Antibody Fv variants against a Bartonella LysM protein

The binder covers a loop of aromatic and charged side chains, together with the neighbouring strands, on a LysM peptidoglycan-binding domain-containing protein from Bartonella.

Target sequence: MTRGYVLVSGDTLDSVAKRYNLSVEGLRRLNQDRFFKNGFDKVTVGDTVYVPLSPVSDDMAHYLETGSSQDS

Starting Fv: VH: EVQLVESGGGLVQPDGSLRLSCAVSGYSDDDDIYMNWIRQTPGKGLEWVASVEPDGTTTYNPSVKGRITISRDGSKNTFYLQMNSLRAEDTAVYYCAKFDFDGNAIMLGVWGQGTLVTVSS VL: DIQLTQSPSSLSASVGDRVTITCRASKSYPLFGINQLNWYQQKPGRAPKLLIYAASNLQSGVPSRFSGSGSGTHFTLTISSLQPEDFATYYCQQMYNKILTFGQGTKVEIK

Predicted complex (target, then binder):
């Protein structure tokens, strides 16, 4: 369902999230099982985050934004 | 040259409580600290107990959930392990250890000396 | 539910011997192609010390006679020429989904 994406110059968490039809909170929840050296909010060029394989549906985007605890 | 020093160990009665401390020094003010407690029982080796992230998010070994709380004070200088309803099997040396990062690789790069907790039978 | 099983549980060897310790994980969960399998050395009365991280990376200050390899569920720590100071217990450790798991340890005794 997800793959690793390495941030490149010009990326922000907002721009990466929007590429997959996610809010930053939705992207955070996809990455809630990970430790980030400086925390998720400070992810920068060269860091890797989980992203969906393709942009998610609006229903899925809403589900991820409003809080799923079913990620294992 | 980050250094960790545990304290607060000692002898405690079953069903008692104890708070361990981990004092941190030698770090840069810009460093974010991920702290872990690891315990070592005679004959059983090493067991991870809990982690706390810079934003306060905690993760626990299921074996200790509900009895043990990891926390930190408002600064980066001291981390705590509150242990309640102690049992004989909680007798162990308790270490604090912090994560180091190399890209996506994560390891316990800095350890304290350990503090002994003995729960009397 | 990740378990790490080391073998052997103990061994005796002579100075100069090549020693290999294995660690088997019950499941394979690489993080972006990185096996989060670390190796620690612990001498009696002391805290563990990091030797190898991410399966094969040598920690700074660790002698080059130590090496790690493996992927998936099978990992090894090798000491190419055992020295007297290598008398210790060795632990593998893996992390998945913020849960840390240690192997049961391998005690290395010098003859």

Binder residues are marked heavy or light and numbered sequentially along each chain; unmarked residues are the target's. At the start, both chains meet the loop between Q32 and G39, while light CDR-L1 lies on strand residues G4 and T48 to Y50. All structures and outcomes here come from prediction, not measurement. Each round is made from, and compared with, the baseline, meaning the best design so far.

Round 1. With heavy E53L on the binder, predicted affinity falls far below the baseline. The glutamate, in CDR-H2, rests against F35, and the variant has no reliable modelled position on the target. Leucine might seem a natural partner for a phenyl ring, so the loss suggests that the glutamate's polarity or shape matters.

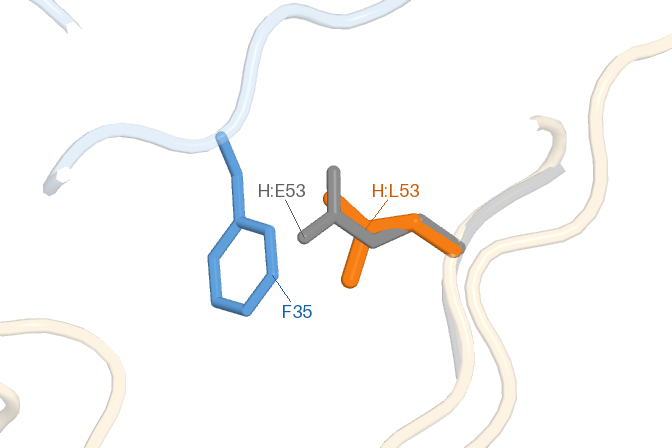
Heavy E53L laid onto the baseline pose beside target F35, with the old side chain gray, the new one orange and the target blue. The close-ups each come from a single predicted structure, whose polar contacts are dashed; the discussion ignores those that don't recur across predictions.

Round 2. Heavy F99G versus the baseline: weaker predicted binding. This CDR-H3 phenylalanine sits against F35, and the glycine variant cannot be placed with confidence. Removing the ring probably leaves a gap in the surface that holds F35.

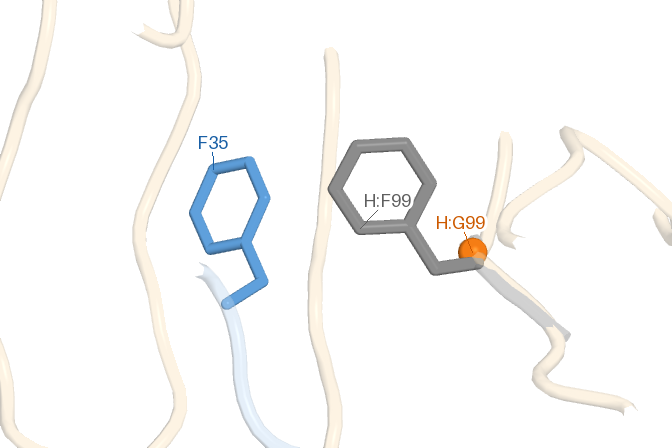
Heavy F99G laid onto the baseline pose, with target F35.

Round 3. The heavy Y34A + heavy E53L + light N97K variant is expected to be far less able to bind. Heavy Y34, in CDR-H1, contacts F35, F36 and K37 and hydrogen-bonds to the backbone of F36 and G39; heavy E53 meets F35, and light N97 meets D33. No dependable pose emerges. Heavy E53L could explain the loss alone, so the other changes cannot be judged.

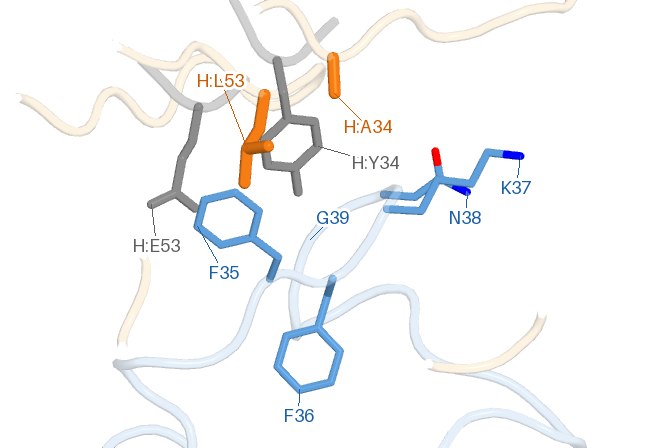
Heavy Y34A + heavy E53L, with target residues F35 to G39.

Round 4. Under light N97D, predicted binding is worse. The CDR-L3 asparagine lies against D33, and the variant's placement is uncertain. Aspartate has nearly the same shape but a negative charge, making repulsion from D33 a likely cause.

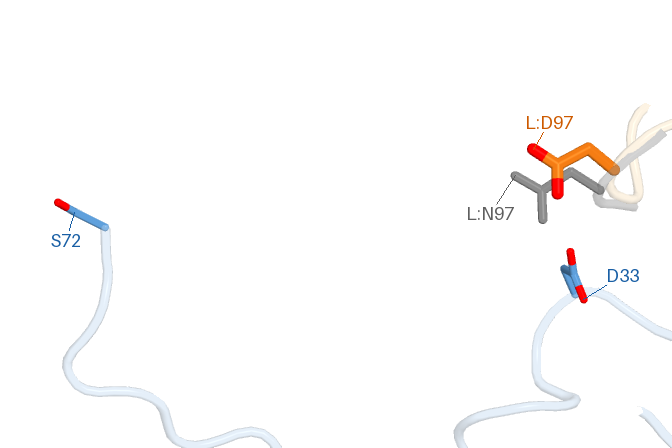
Light N97D, with target D33 and S72.

Round 5. With heavy Y34S + heavy N104D + light M95L, predicted affinity rises far above the baseline, and all three changes carry forward. Heavy S34 gives up the tyrosine's packing and hydrogen bonds and only grazes F36. In CDR-H3, heavy D104 turns a hydrogen bond with R34 into a salt bridge and keeps the bond to T48. Light L95, in CDR-L3, meets F35 as the methionine does. Elsewhere, heavy D32 gains a salt bridge with K42, heavy S51 reaches F35 and heavy P54 reaches N38. Charge pairing and a closer fit around the loop may both help, but no single change can be credited.

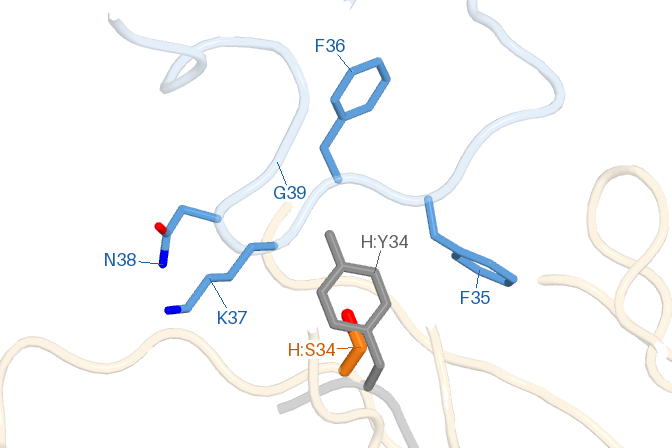
Heavy Y34S, with target residues F35 to G39.

Round 6. Heavy F101L + light Y29R + light L31E versus the baseline: far weaker computed binding. Heavy F101, in CDR-H3, spans F35, F36 and K37; in CDR-L1, light Y29 brushes Y50 and light L31 lies on R34 and Y50. The new contacts are uncertain. Losing a broad ring or charging a packing position could each be costly.

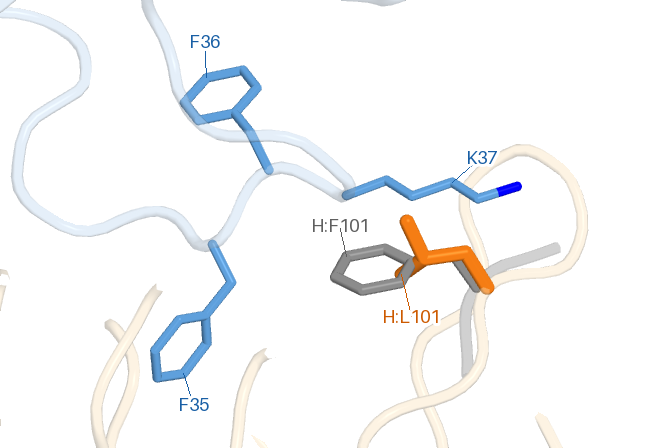
Heavy F101L laid onto the baseline pose, with target F35, F36 and K37.

Round 7. The heavy S51F + heavy E53L + light K98M variant is predicted to be less able to bind. Both heavy positions still touch F35, and heavy L53 adds G39. Light M98, in CDR-L3, keeps D33 and F35 but loses the lysine's contact with R34 and its hydrogen bond to the Q32 backbone. The binder shifts: heavy D55 gains N38 and G39, while heavy F101 leaves F36, light L31 leaves Y50 and the heavy D104 salt bridge breaks. The added hydrophobic bulk apparently does not repay these losses.

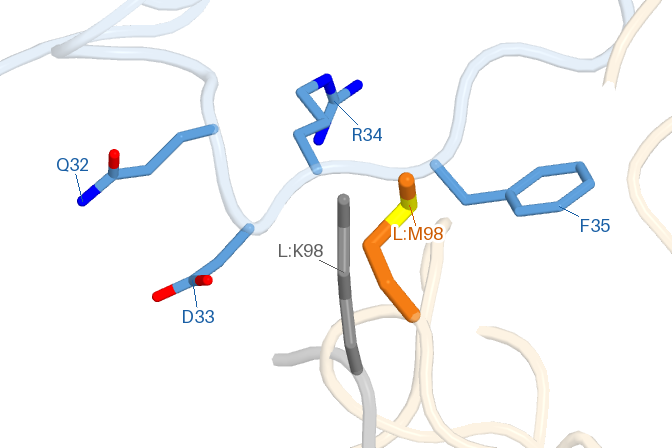
Light K98M, with target Q32, D33, R34 and F35.

Round 8. Under heavy D32Q + heavy I106E + light F32G, modelled binding is far worse. Heavy D32, in CDR-H1, touches N38 and pairs with K42; heavy I106 skims F35; light F32 covers G4, R34, T48 and Y50. The variant finds no convincing pose. It removes a paired charge and a ring while putting an acid near F35, and any of these may contribute.

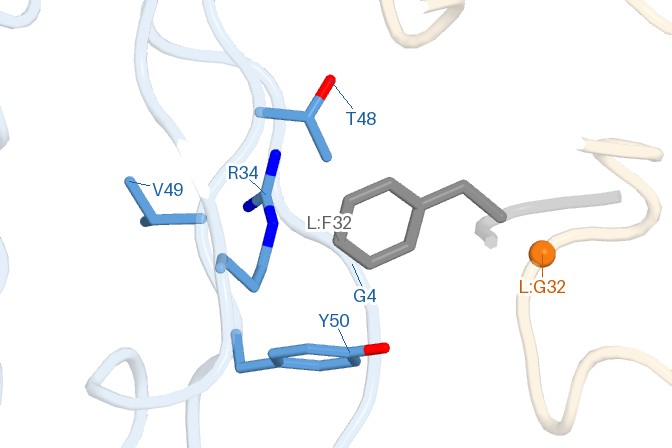
Light F32G laid onto the baseline pose, with target G4, R34 and T48 to Y50.

Round 9. With heavy D32E + heavy F99Y + heavy D104W, predicted affinity drops sharply. The original residues engage K42, F35 and R34 respectively, and their replacements cannot be located reliably. Tryptophan cannot keep the salt bridge to R34, which makes it a plausible culprit, although the longer acid and the added hydroxyl may also fit poorly.

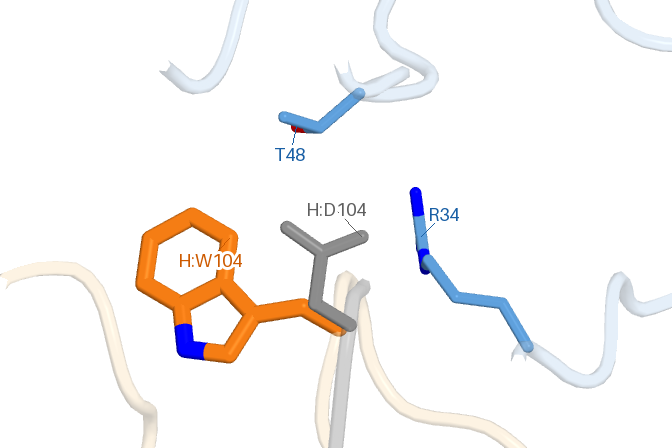
Heavy D104W laid onto the baseline pose, with target R34 and T48.

Round 10. Heavy S51W versus the baseline: much weaker predicted binding. The small CDR-H2 serine already touches F35, and the variant yields no trustworthy complex. There is probably too little room here for an indole ring.

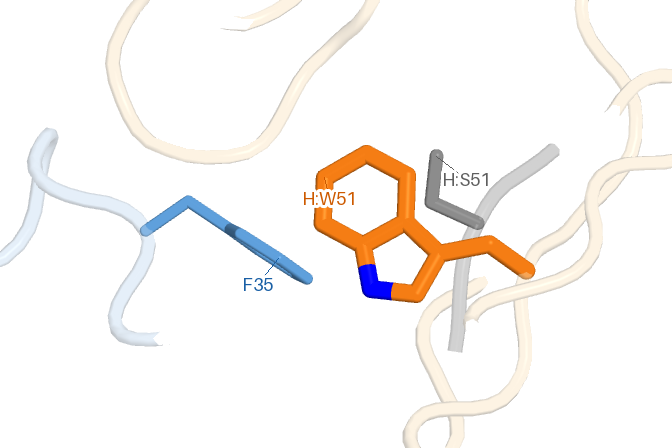
Heavy S51W, with target F35.

Round 11. The light F32G variant is expected to be far less able to bind. Where the ring covers G4, R34, T48 and Y50, glycine scarcely reaches G4 and T48. The binder moves, bringing heavy D104 near the like-charged D47 and separating heavy D32 from K42, heavy P54 from N38 and heavy F101 from F35. This CDR-L1 ring appears to help position the whole Fv.

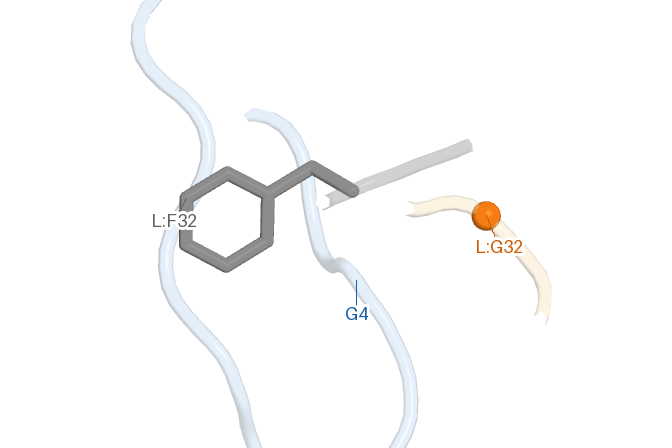
Light F32G, with the old binder laid onto the new pose beside target G4.

Round 12. Under heavy E53L + light L95M + light N97K, predicted binding is far worse. In the baseline, heavy E53 and light L95 touch F35, and light N97 touches D33; the variant's arrangement is unresolved. Heavy E53L is again a sufficient suspect, so little can be inferred about either light change.

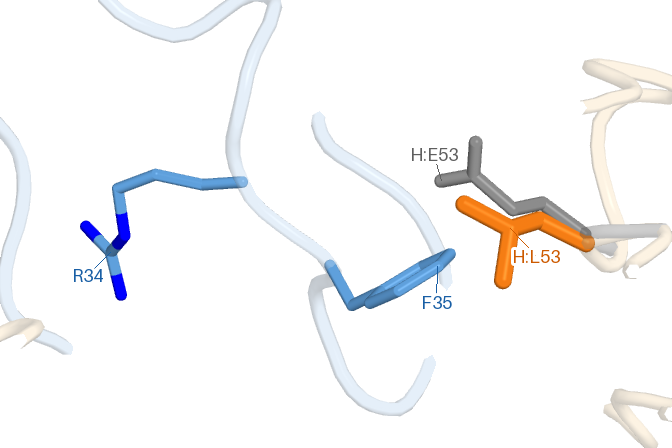
Heavy E53L laid onto the baseline pose, with target R34 and F35.

Round 13. With light N97K alone, predicted affinity increases, and the change joins the baseline. Lysine lies against D33 just as asparagine does. No salt bridge is modelled, but general attraction to that acid would fit both this gain and the loss with aspartate. The accompanying changes in rounds 3 and 12 probably mask the benefit.

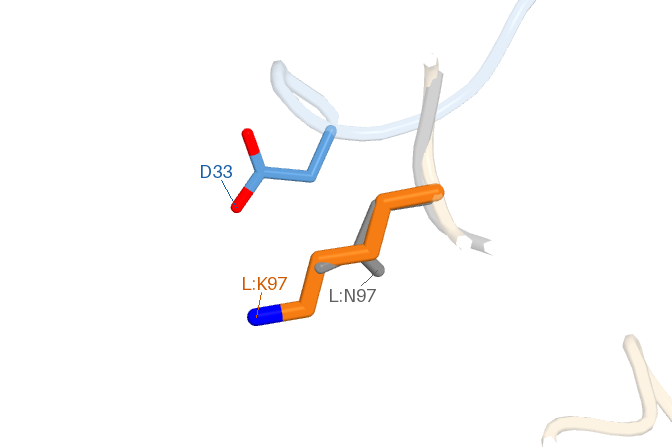
Light N97K, with target D33.

Round 14. Light F32I versus the baseline: weaker computed binding. Isoleucine keeps T48 and Y50 but loses G4 and R34, while heavy D104 picks up a hydrogen bond to T48 that the current baseline lacks. Together with the larger loss for glycine, this suggests that a smaller hydrophobic side chain does only part of the ring's job.

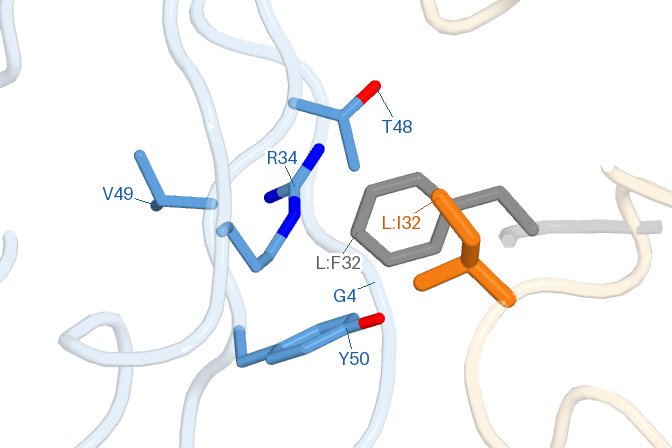
Light F32I, with target G4, R34 and T48 to Y50.

Round 15. The light P30T variant is predicted to be better able to bind, and it becomes the baseline. Neither residue at this CDR-L1 position makes a steady target contact, and nearby light F32 loses its contact with R34. The contacts do not explain the gain; altered loop flexibility is one possibility.

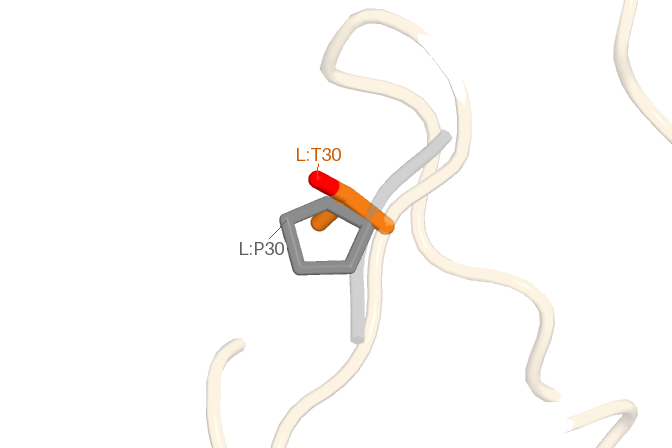
Light P30T, with no target residue close enough to be drawn.

Round 16. Under heavy E53L + light L31I + light L95A, modelled binding is much worse. Light L31 rests on R34 and Y50, the other two residues touch F35, and the variant has no clear binding geometry. Different branching and a shorter side chain might loosen the packing, but their effects cannot be separated from that of heavy E53L.

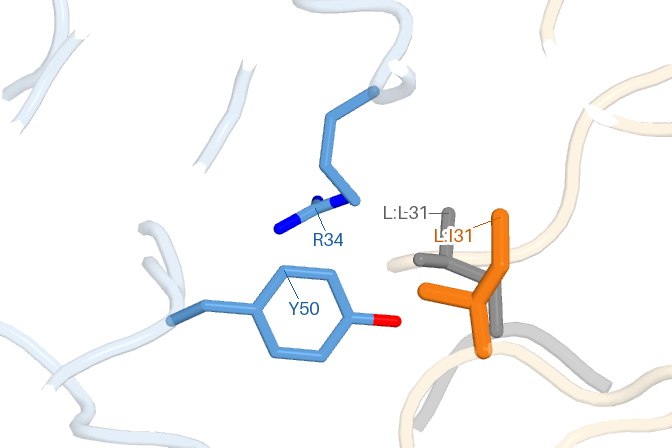
Light L31I, with target R34 and Y50.

Round 17. With heavy S34I, predicted affinity roughly matches the baseline, which keeps its serine. Isoleucine trades a glancing contact with F36 for packing against F35. Light F32 regains R34, but heavy P54 loses N38 and heavy F101 loses F35, so gains and losses seem to cancel.

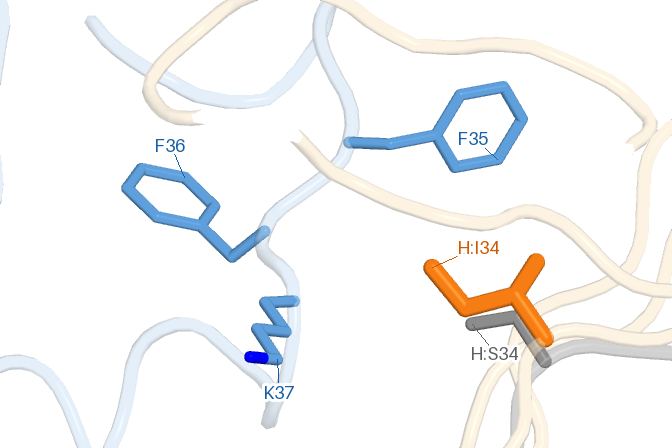
Heavy S34I, with target F35, F36 and K37.

The best design overall carries heavy Y34S + heavy N104D + light P30T + light M95L + light N97K. Its interface is modelled with confidence, and its predicted binding is far better than that of the start.

Final Fv: VH: EVQLVESGGGLVQPDGSLRLSCAVSGYSDDDDISMNWIRQTPGKGLEWVASVEPDGTTTYNPSVKGRITISRDGSKNTFYLQMNSLRAEDTAVYYCAKFDFDGDAIMLGVWGQGTLVTVSS VL: DIQLTQSPSSLSASVGDRVTITCRASKSYTLFGINQLNWYQQKPGRAPKLLIYAASNLQSGVPSRFSGSGSGTHFTLTISSLQPEDFATYYCQQLYKKILTFGQGTKVEIK

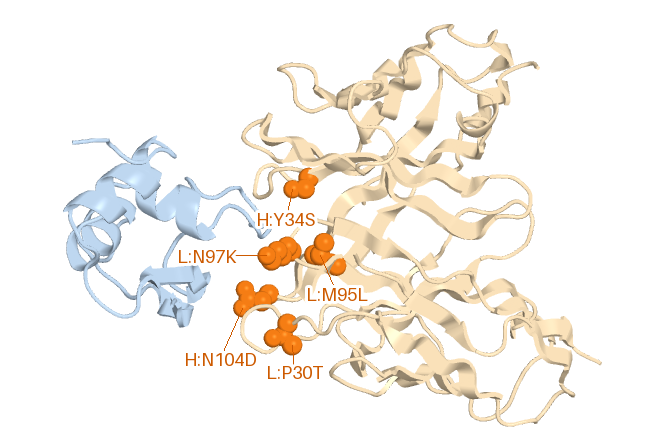
The final complex, with the target pale blue, the binder pale orange and the side chains that differ from the start as orange spheres.

The predictions favor a binder that surrounds target F35 and also covers the strands. Around F35, that means aromatic heavy F99 and heavy F101, aliphatic light L95, small heavy S51 and glutamate at heavy 53. Serine and isoleucine serve about equally at heavy 34. On the strands, they favor a broad ring at light 32, with light L31 alongside and threonine over proline at light 30.

The favored design also matches the loop's charges: heavy D104 pairs with R34, heavy D32 pairs with K42, and light K97 sits by D33, while light K98 hydrogen-bonds to the Q32 backbone. Of these, only light 97 is tested alone. Framework residue heavy K76 lies near the like-charged K42, with untested effect. The predictions argue against leucine at heavy 53, a bulky ring at heavy 51, an acid at light 97, and removing the ring from heavy 99 or light 32.